# Fitting a nanobody to an LpdD-like protein from Turicibacter

A surface that mixes hydrophobic side chains, acidic groups and exposed backbone asks a binder to cover the oily parts without stranding polar groups away from water. The target, an LpdD-like chaperone-like domain-containing protein from Turicibacter, poses this problem where its N-terminal strand lies beside its C-terminal helix.

Target sequence: MMQLSKLFHQHTISVKIQEIGNDLNICIFGGDEPHIGAVALGIPITLPHDPLTQTSSVSLMTVPGHKEDEFALRVARQLAKQLNKVIVVSCGIHIQDIKKEEIFQLSELLDDIINELLSVLA

Starting nanobody: QVQLVESGGGSVQAGGSLRLSCAASGKTSGTGLYGWFRQAPGKEREGVAALYPRDGSTYYADSVKGRFTVSLDNAKNTVYLQMNSLKPEDTALYYCAATNFEFDVPLKAKHYTYWGQGTQVTVSA

Predicted starting complex, target first:
């Protein structure tokens, strides 16, 4: 097991990673009242017409009303593609009265988290 | 983003003590683990001790347990390795390392992102 914590304003965003053989089960959570809002499954694939380019297929299950679906999707897509691993992402970030600009800043933090995960797991 | 500089290495007779220091600078607030590693000539690098800055908990290789102590001075951003009851087999180049991640098995070198240049410890019989 490995984990990473990031400060976002007054909240802690936590990332916990469990290895399941070669594959990864990832939980991203934080905020004032965290609860799961999305789960994504990323599967690495090679496109039939471009065998030199690896991509990923992502399945998404959502609980309505939250931005976690975009976060779970992006993490699962990028990590499955770049690591050539099956990736499950559960995401539950809840920040009361979050503003549009704060959603953008949280999205930027997510990109930083993806890059840090890639630097350690690749 | 994190720079590590070791000091305190040297030569000592068996049974003696040394204290290594590792000054950390840069973006140290996000550090999840500090680790000490060592490499003797002709051997693979091995984990010695680790410290979790979040709660101060520590982890030791069996070969050094009870003889070595790792500690952190948050005010100075400096990690120490106190080495007591030194043996000739402790002779090695000692490295300080850091990572932003916490691992439950913290003595695997591949998990550490930032590395110092190393400081030599020589223990004579």
């Amino acid at each position: 097991m490995m984990q990473l914590s990031k400060l976002f304003h007054q909240h802690t965003i936590s990332v916990k990673i469990q290895e399941i053989g070669n594959d990864l089960n990832i939980c991203i959570f934080g905020g004032d009242e965290p609860h799961i809002g999305a789960v994504a499954l990323g599967i690495p694939i090679t496109l039939p017409h471009d065998p030199l380019t690896q991509t990923s297929s992502v399945s998404l299950m959502t609980v309505p009303g939250h931005k976690e679906d975009e976060f779970a999707l992006r993490v699962a897509r990028q990590l499955a593609k770049q690591l050539n691993k099956v990736i499950v992402v559960s995401c539950g970030i809840h920040i009361q009265d979050i503003k549009k600009e704060e959603i953008f800043q949280l999205s930027e933090l997510l990109d930083d988290i993806i890059n840090e995960l890639l630097s350690v797991l690749a | 983003q994190v720079q590590l500089v070791e000091s305190g290495g040297g030569s000592v007779q068996a049974g003696g003590s040394l204290r290594l220091s590792c000054a950390a600078s840069g973006k140290t607030s996000g550090t999840g683990l500090y680790g000490w590693f060592r490499q003797a000539p002709g051997k693979e690098r091995e984990g010695v001790a680790a410290l979790y800055p979040r709660d101060g908990s520590t982890y030791y290789a069996d070969s050094v347990k009870g003889r070595f102590t790792v500690s952190l001075d948050n005010a100075k951003n400096t990690v120490y390795l106190q080495m007591n009851s030194l043996k000739p087999e402790d002779t090695a180049l000692y490295y300080c390392a850091a990572t932003n991640f916490e691992f439950d098995v913290p003595l695997k070198a591949k998990h550490y992102t930032y590395w110092g240049q190393g400081t030599q410890v020589t223990v004579s019989a």

Numbering is sequential along each chain and follows no antibody scheme. All structures and changes in binding described here are computed, not measured at the bench.

The nanobody starts out engaging the target through CDR3. Its E102 and D104 form backbone-to-backbone hydrogen bonds with target Q3 and M1, respectively, while N100, F101 and F103 add side-chain contacts. Each trial modifies the working design, the best so far, and is compared with it.

## Trial 1: F101L

Binder F101 rests against target M2, L4, E116, L117 and V120, spanning strand and helix. With leucine there, the nanobody is predicted to bind worse, so F101 stays. Leucine keeps the hydrophobic partners but loses E116, and binder N100 also loses its hydrogen bond to that residue. The larger ring probably fills this space better.

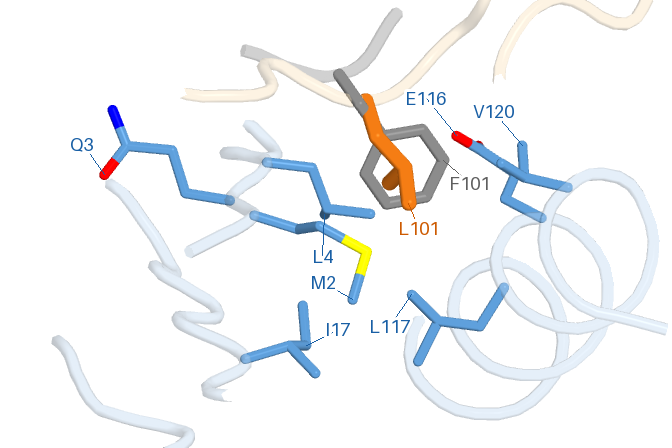
F101L beside target M2, L4, E116, L117 and V120, with the old side chain gray, the new one orange and target residues blue. Throughout, dashed lines are the polar contacts of just the one model drawn; the description keeps to bonds found in a majority of the models.

## Trial 2: F103T

Binder F103 lies against target M2. Threonine leaves predicted binding essentially unchanged and is not adopted. It only grazes target M1 and M2, while binder F101 gains contact with target I17. The ring at 103 appears dispensable.

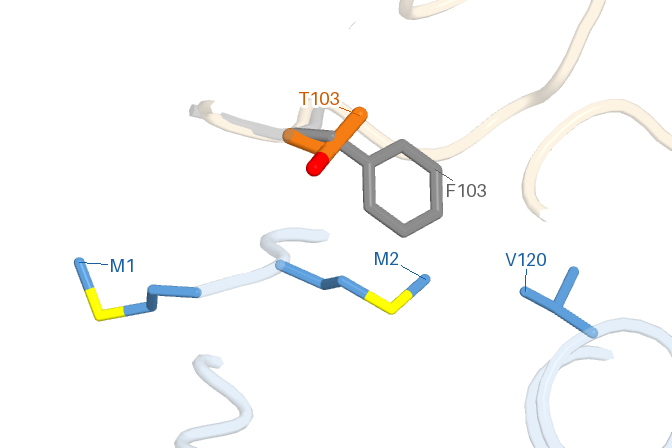
F103T with target M1, M2 and V120.

## Trial 3: R54H/N100I

Binder R54, in CDR2, just brushes target Q3, and N100 hydrogen-bonds to target E116. The variant is predicted to bind far worse and is dropped. It has no reliable modelled placement from which to read contacts. Isoleucine's side chain cannot hydrogen-bond to E116, a plausible cost, but the two replacements cannot be judged separately.

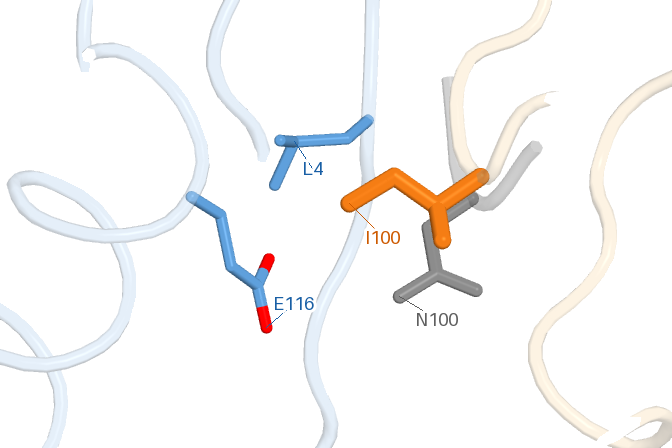
N100I with target L4 and E116.

## Trial 4: F101Y/D104S

Binder F101 occupies the hydrophobic patch, while D104 holds target M1 through packing and hydrogen bonds. Predicted binding is far worse, and neither replacement is kept. The complex is too uncertain to interpret. Tyrosine may bring a hydroxyl into oily surroundings, or serine may be too short to reproduce the aspartate's contacts.

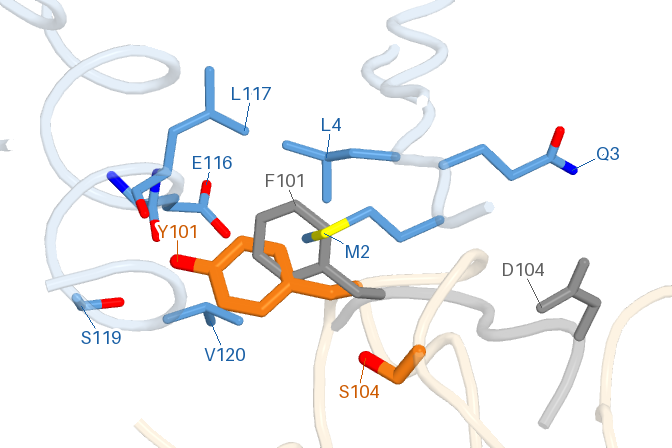
F101Y/D104S laid onto the earlier design's pose, with target M2, Q3, L4, E116 and L117.

## Trial 5: F103Y/D104K

Binder F103 and D104 meet target M2 and M1, respectively. This pair is also predicted to bind far worse, leaving the working design unchanged. No dependable arrangement emerges. Reversing the charge at 104 could disrupt the hold on M1, although the tyrosine may contribute too.

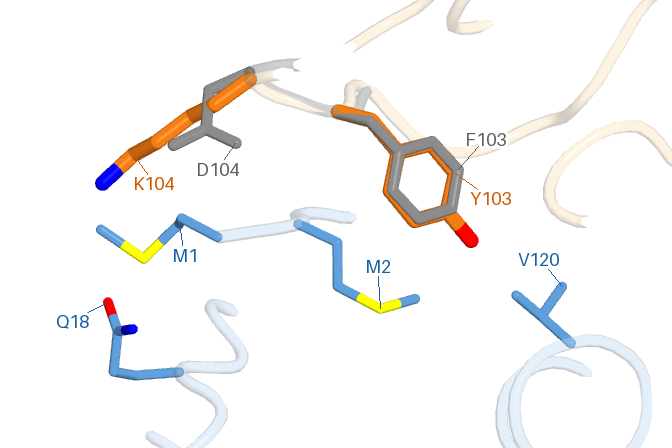
F103Y/D104K laid onto the earlier design's pose, with target M1, M2, Q18 and V120.

## Trial 6: H111Y/T113N

Binder H111 has no consistent target contact, and T113 only skims target V120. With both replaced, the nanobody is predicted to bind better and becomes the working design.

Y111 hydrogen-bonds to target E19 and lies against V120 and L121, while N113 hydrogen-bonds to target S119 and also meets V120. Binder F101 picks up target I17. The likely benefit is a wider interface combining polar bonds with hydrophobic cover, though neither replacement can take the credit alone.

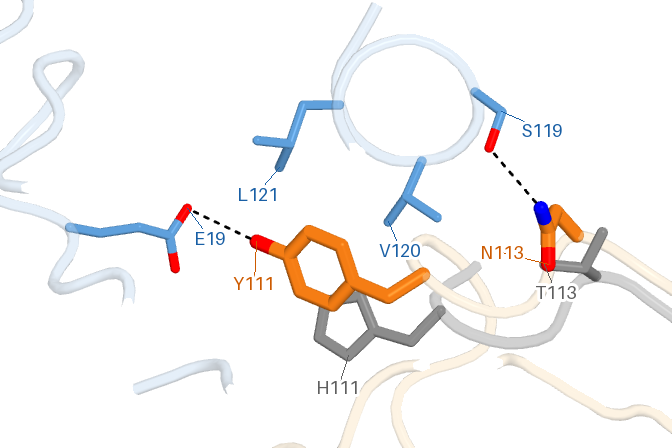
H111Y/T113N with target E19, S119, V120 and L121.

## Trial 7: N113G

Binder N113 now engages S119 and V120 on the target helix. The glycine variant is predicted to bind far worse, so asparagine remains. Its position on the target is uncertain, but glycine removes the side chain and loosens the backbone, and either effect could explain the loss.

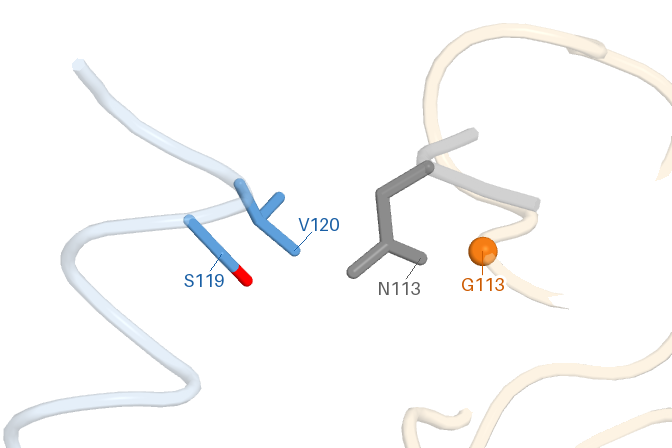
N113G with target S119 and V120.

## Trial 8: V105G

Binder V105 sits in CDR3 without any persistent target contact. Glycine here is predicted to bind better and is carried forward. It makes no steady contact either, and binder D104 loses one hydrogen bond to the backbone of target M1. The contacts do not explain the gain; perhaps glycine lets the loop turn with less strain.

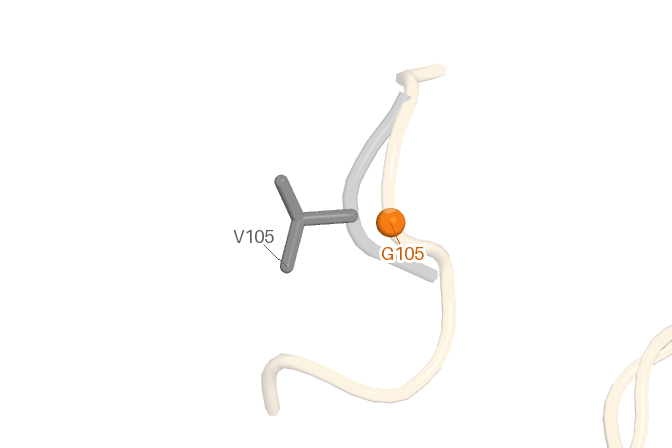
V105G, with no target residue close enough to be drawn.

## Trial 9: F101S

Binder F101 is surrounded by target M2, L4, I17, E116, L117 and V120. Serine makes predicted binding worse and is rejected.

The nanobody shifts, with S101 touching target L4 and hydrogen-bonding to target K6 and E116. Binder E102 trades its hydrogen bonds with target Q3 for bonds with S5, binder R54 meets target L7, and binder N100 loses its bond to E116. These new contacts apparently cannot repay the loss of a well-packed ring.

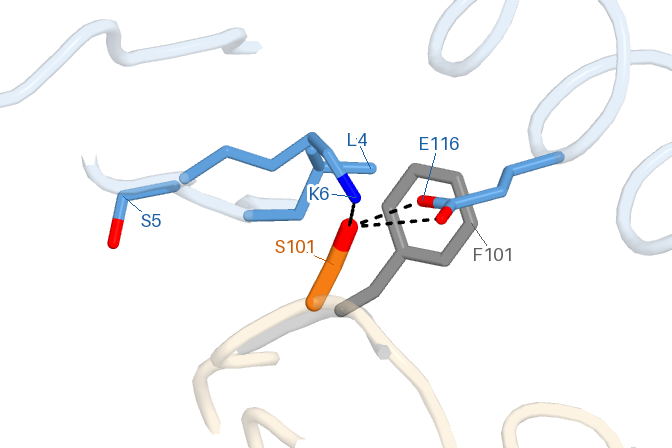
F101S with target L4, S5, K6 and E116, the old binder laid onto the new pose.

## Trial 10: Y111N

In the working design, binder Y111 leans on target M2 and hydrogen-bonds to target E19. Far worse binding is predicted with asparagine, so tyrosine stays. The variant cannot be placed reliably. Asparagine can form hydrogen bonds, but probably lacks the reach and surface to serve both partners.

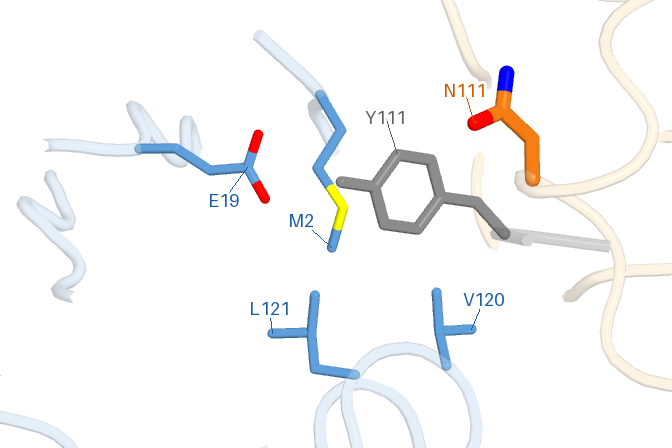
Y111N with target M2, E19, V120 and L121.

## Trial 11: K110E

Binder K110 makes only glancing contact with target V120. The charge-reversed variant is predicted to bind worse and is set aside. Glutamate grazes V120 just as lightly, so direct contacts offer no explanation. Repulsion from the nearby target E19 is a reasonable guess.

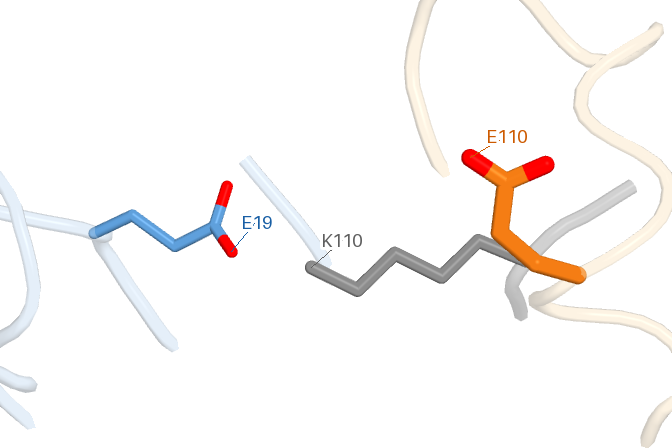
K110E with target E19.

## Trial 12: N100M/F101Y

Binder N100 hydrogen-bonds to target E116, next to F101 in the hydrophobic patch. Together the replacements give far worse predicted binding, and both are discarded.

M100 only brushes target Q3, L4 and E116. Y101 retains target L4, E116, L117 and V120 and hydrogen-bonds to the L117 backbone, but loses M2 and I17. The missing bond to E116, the reduced packing or both may be responsible.

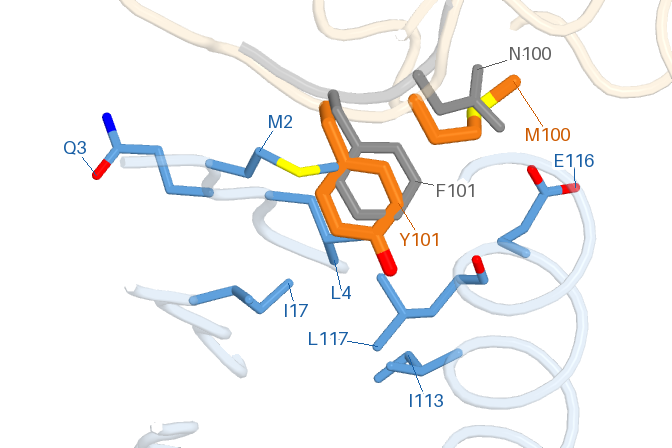
N100M/F101Y with target M2, Q3, L4, I17, E116 and L117.

## Trial 13: F103T

Binder F103 still rests on target M2, but the loop now carries G105, Y111 and N113. This time threonine is predicted to bind better, and it joins the working design.

T103 maintains the M2 contact. Binder N100 gains packing against target E116, F101 against target Q3, and D104 recovers its lost hydrogen bond to the target M1 backbone. A smaller side chain may let this version of the loop settle closer. The same replacement made no clear difference in trial 2, so its value seems to depend on the surrounding sequence.

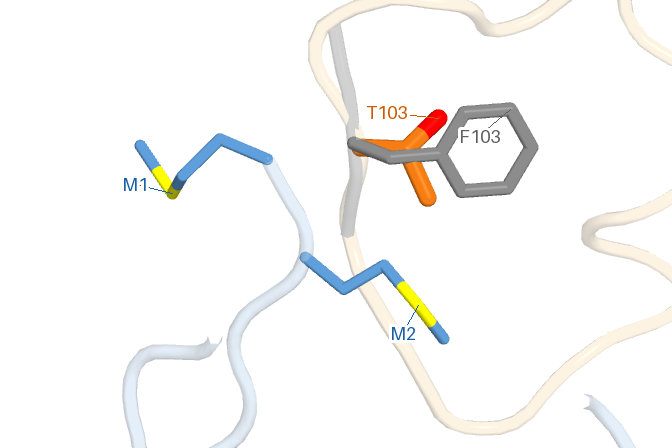
F103T with target M1 and M2.

## Trial 14: D104G/Y111F

Binder D104 grips target M1, while Y111 lies against target M2 and E19 and hydrogen-bonds to the latter. The double variant is predicted to bind far worse and is not kept.

G104 retains only the backbone-to-backbone bond with M1, and F111 only the M2 contact. Packing is also lost between binder F101 and target Q3, and between binder N113 and target S119. Each replacement removes a hydrogen-bonding group, which probably matters, but their shares are unknown.

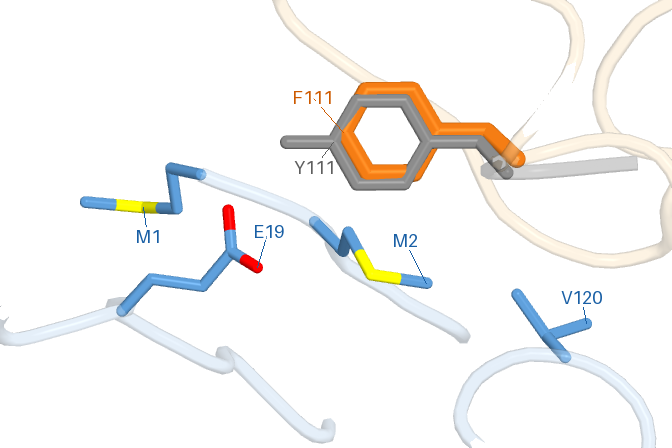
Y111F with target M1, M2, E19 and V120.

## Trial 15: T103V

Binder T103 sits against target M2. Valine is predicted to bind about equally well, so threonine is retained. The similarly shaped valine preserves the M2 contact, suggesting that compact shape matters more here than the hydroxyl.

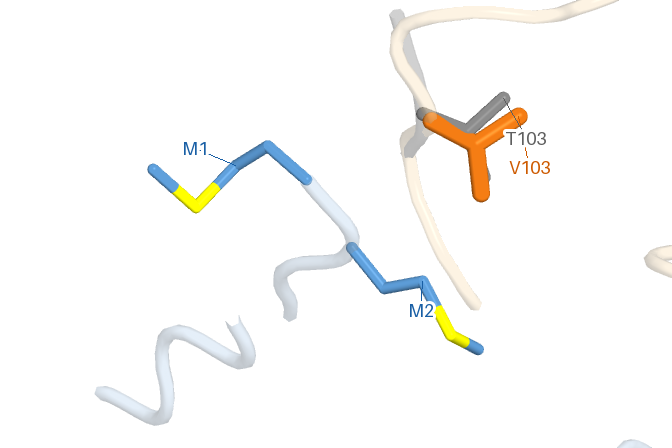
T103V with target M1 and M2.

## The resulting design

The best design carries F103T/V105G/H111Y/T113N and is predicted to bind far better than the starting nanobody, with a confidently modelled interface.

Final sequence: QVQLVESGGGSVQAGGSLRLSCAASGKTSGTGLYGWFRQAPGKEREGVAALYPRDGSTYYADSVKGRFTVSLDNAKNTVYLQMNSLKPEDTALYYCAATNFETDGPLKAKYYNYWGQGTQVTVSA

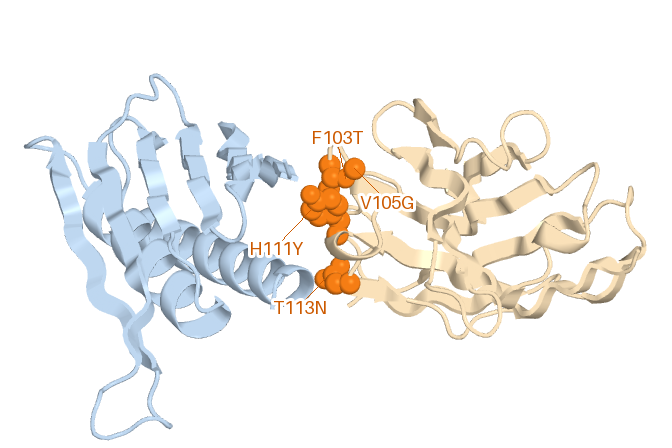
The whole final complex, with the target pale blue, the binder pale orange and side chains that differ from the start as orange spheres.

## What this target wants from a binder

The predictions favor a CDR3 with phenylalanine at 101, covering target M2, L4, I17, L117 and V120. Polar contacts surround this center: binder N100 bonds to target E116, while E102 and D104 pair with the backbone of target Q3 and M1. The case for these three side chains is less direct, since N100 and D104 change only alongside other residues and E102 is never replaced.

Further along the binder, the predictions favor tyrosine at 111 to reach target E19, and asparagine at 113 to meet target S119 and V120. Lysine suits 110, where it forms a salt bridge with target E19 in the final model. In this loop, a compact threonine or valine fits 103, and glycine is preferred to valine at 105.

The predictions argue against shrinking binder F101 or Y111, removing the side chain at 113, or placing a negative charge at 110. They also disfavor every tested pair that removes N100 or D104, including both with tyrosine at 101.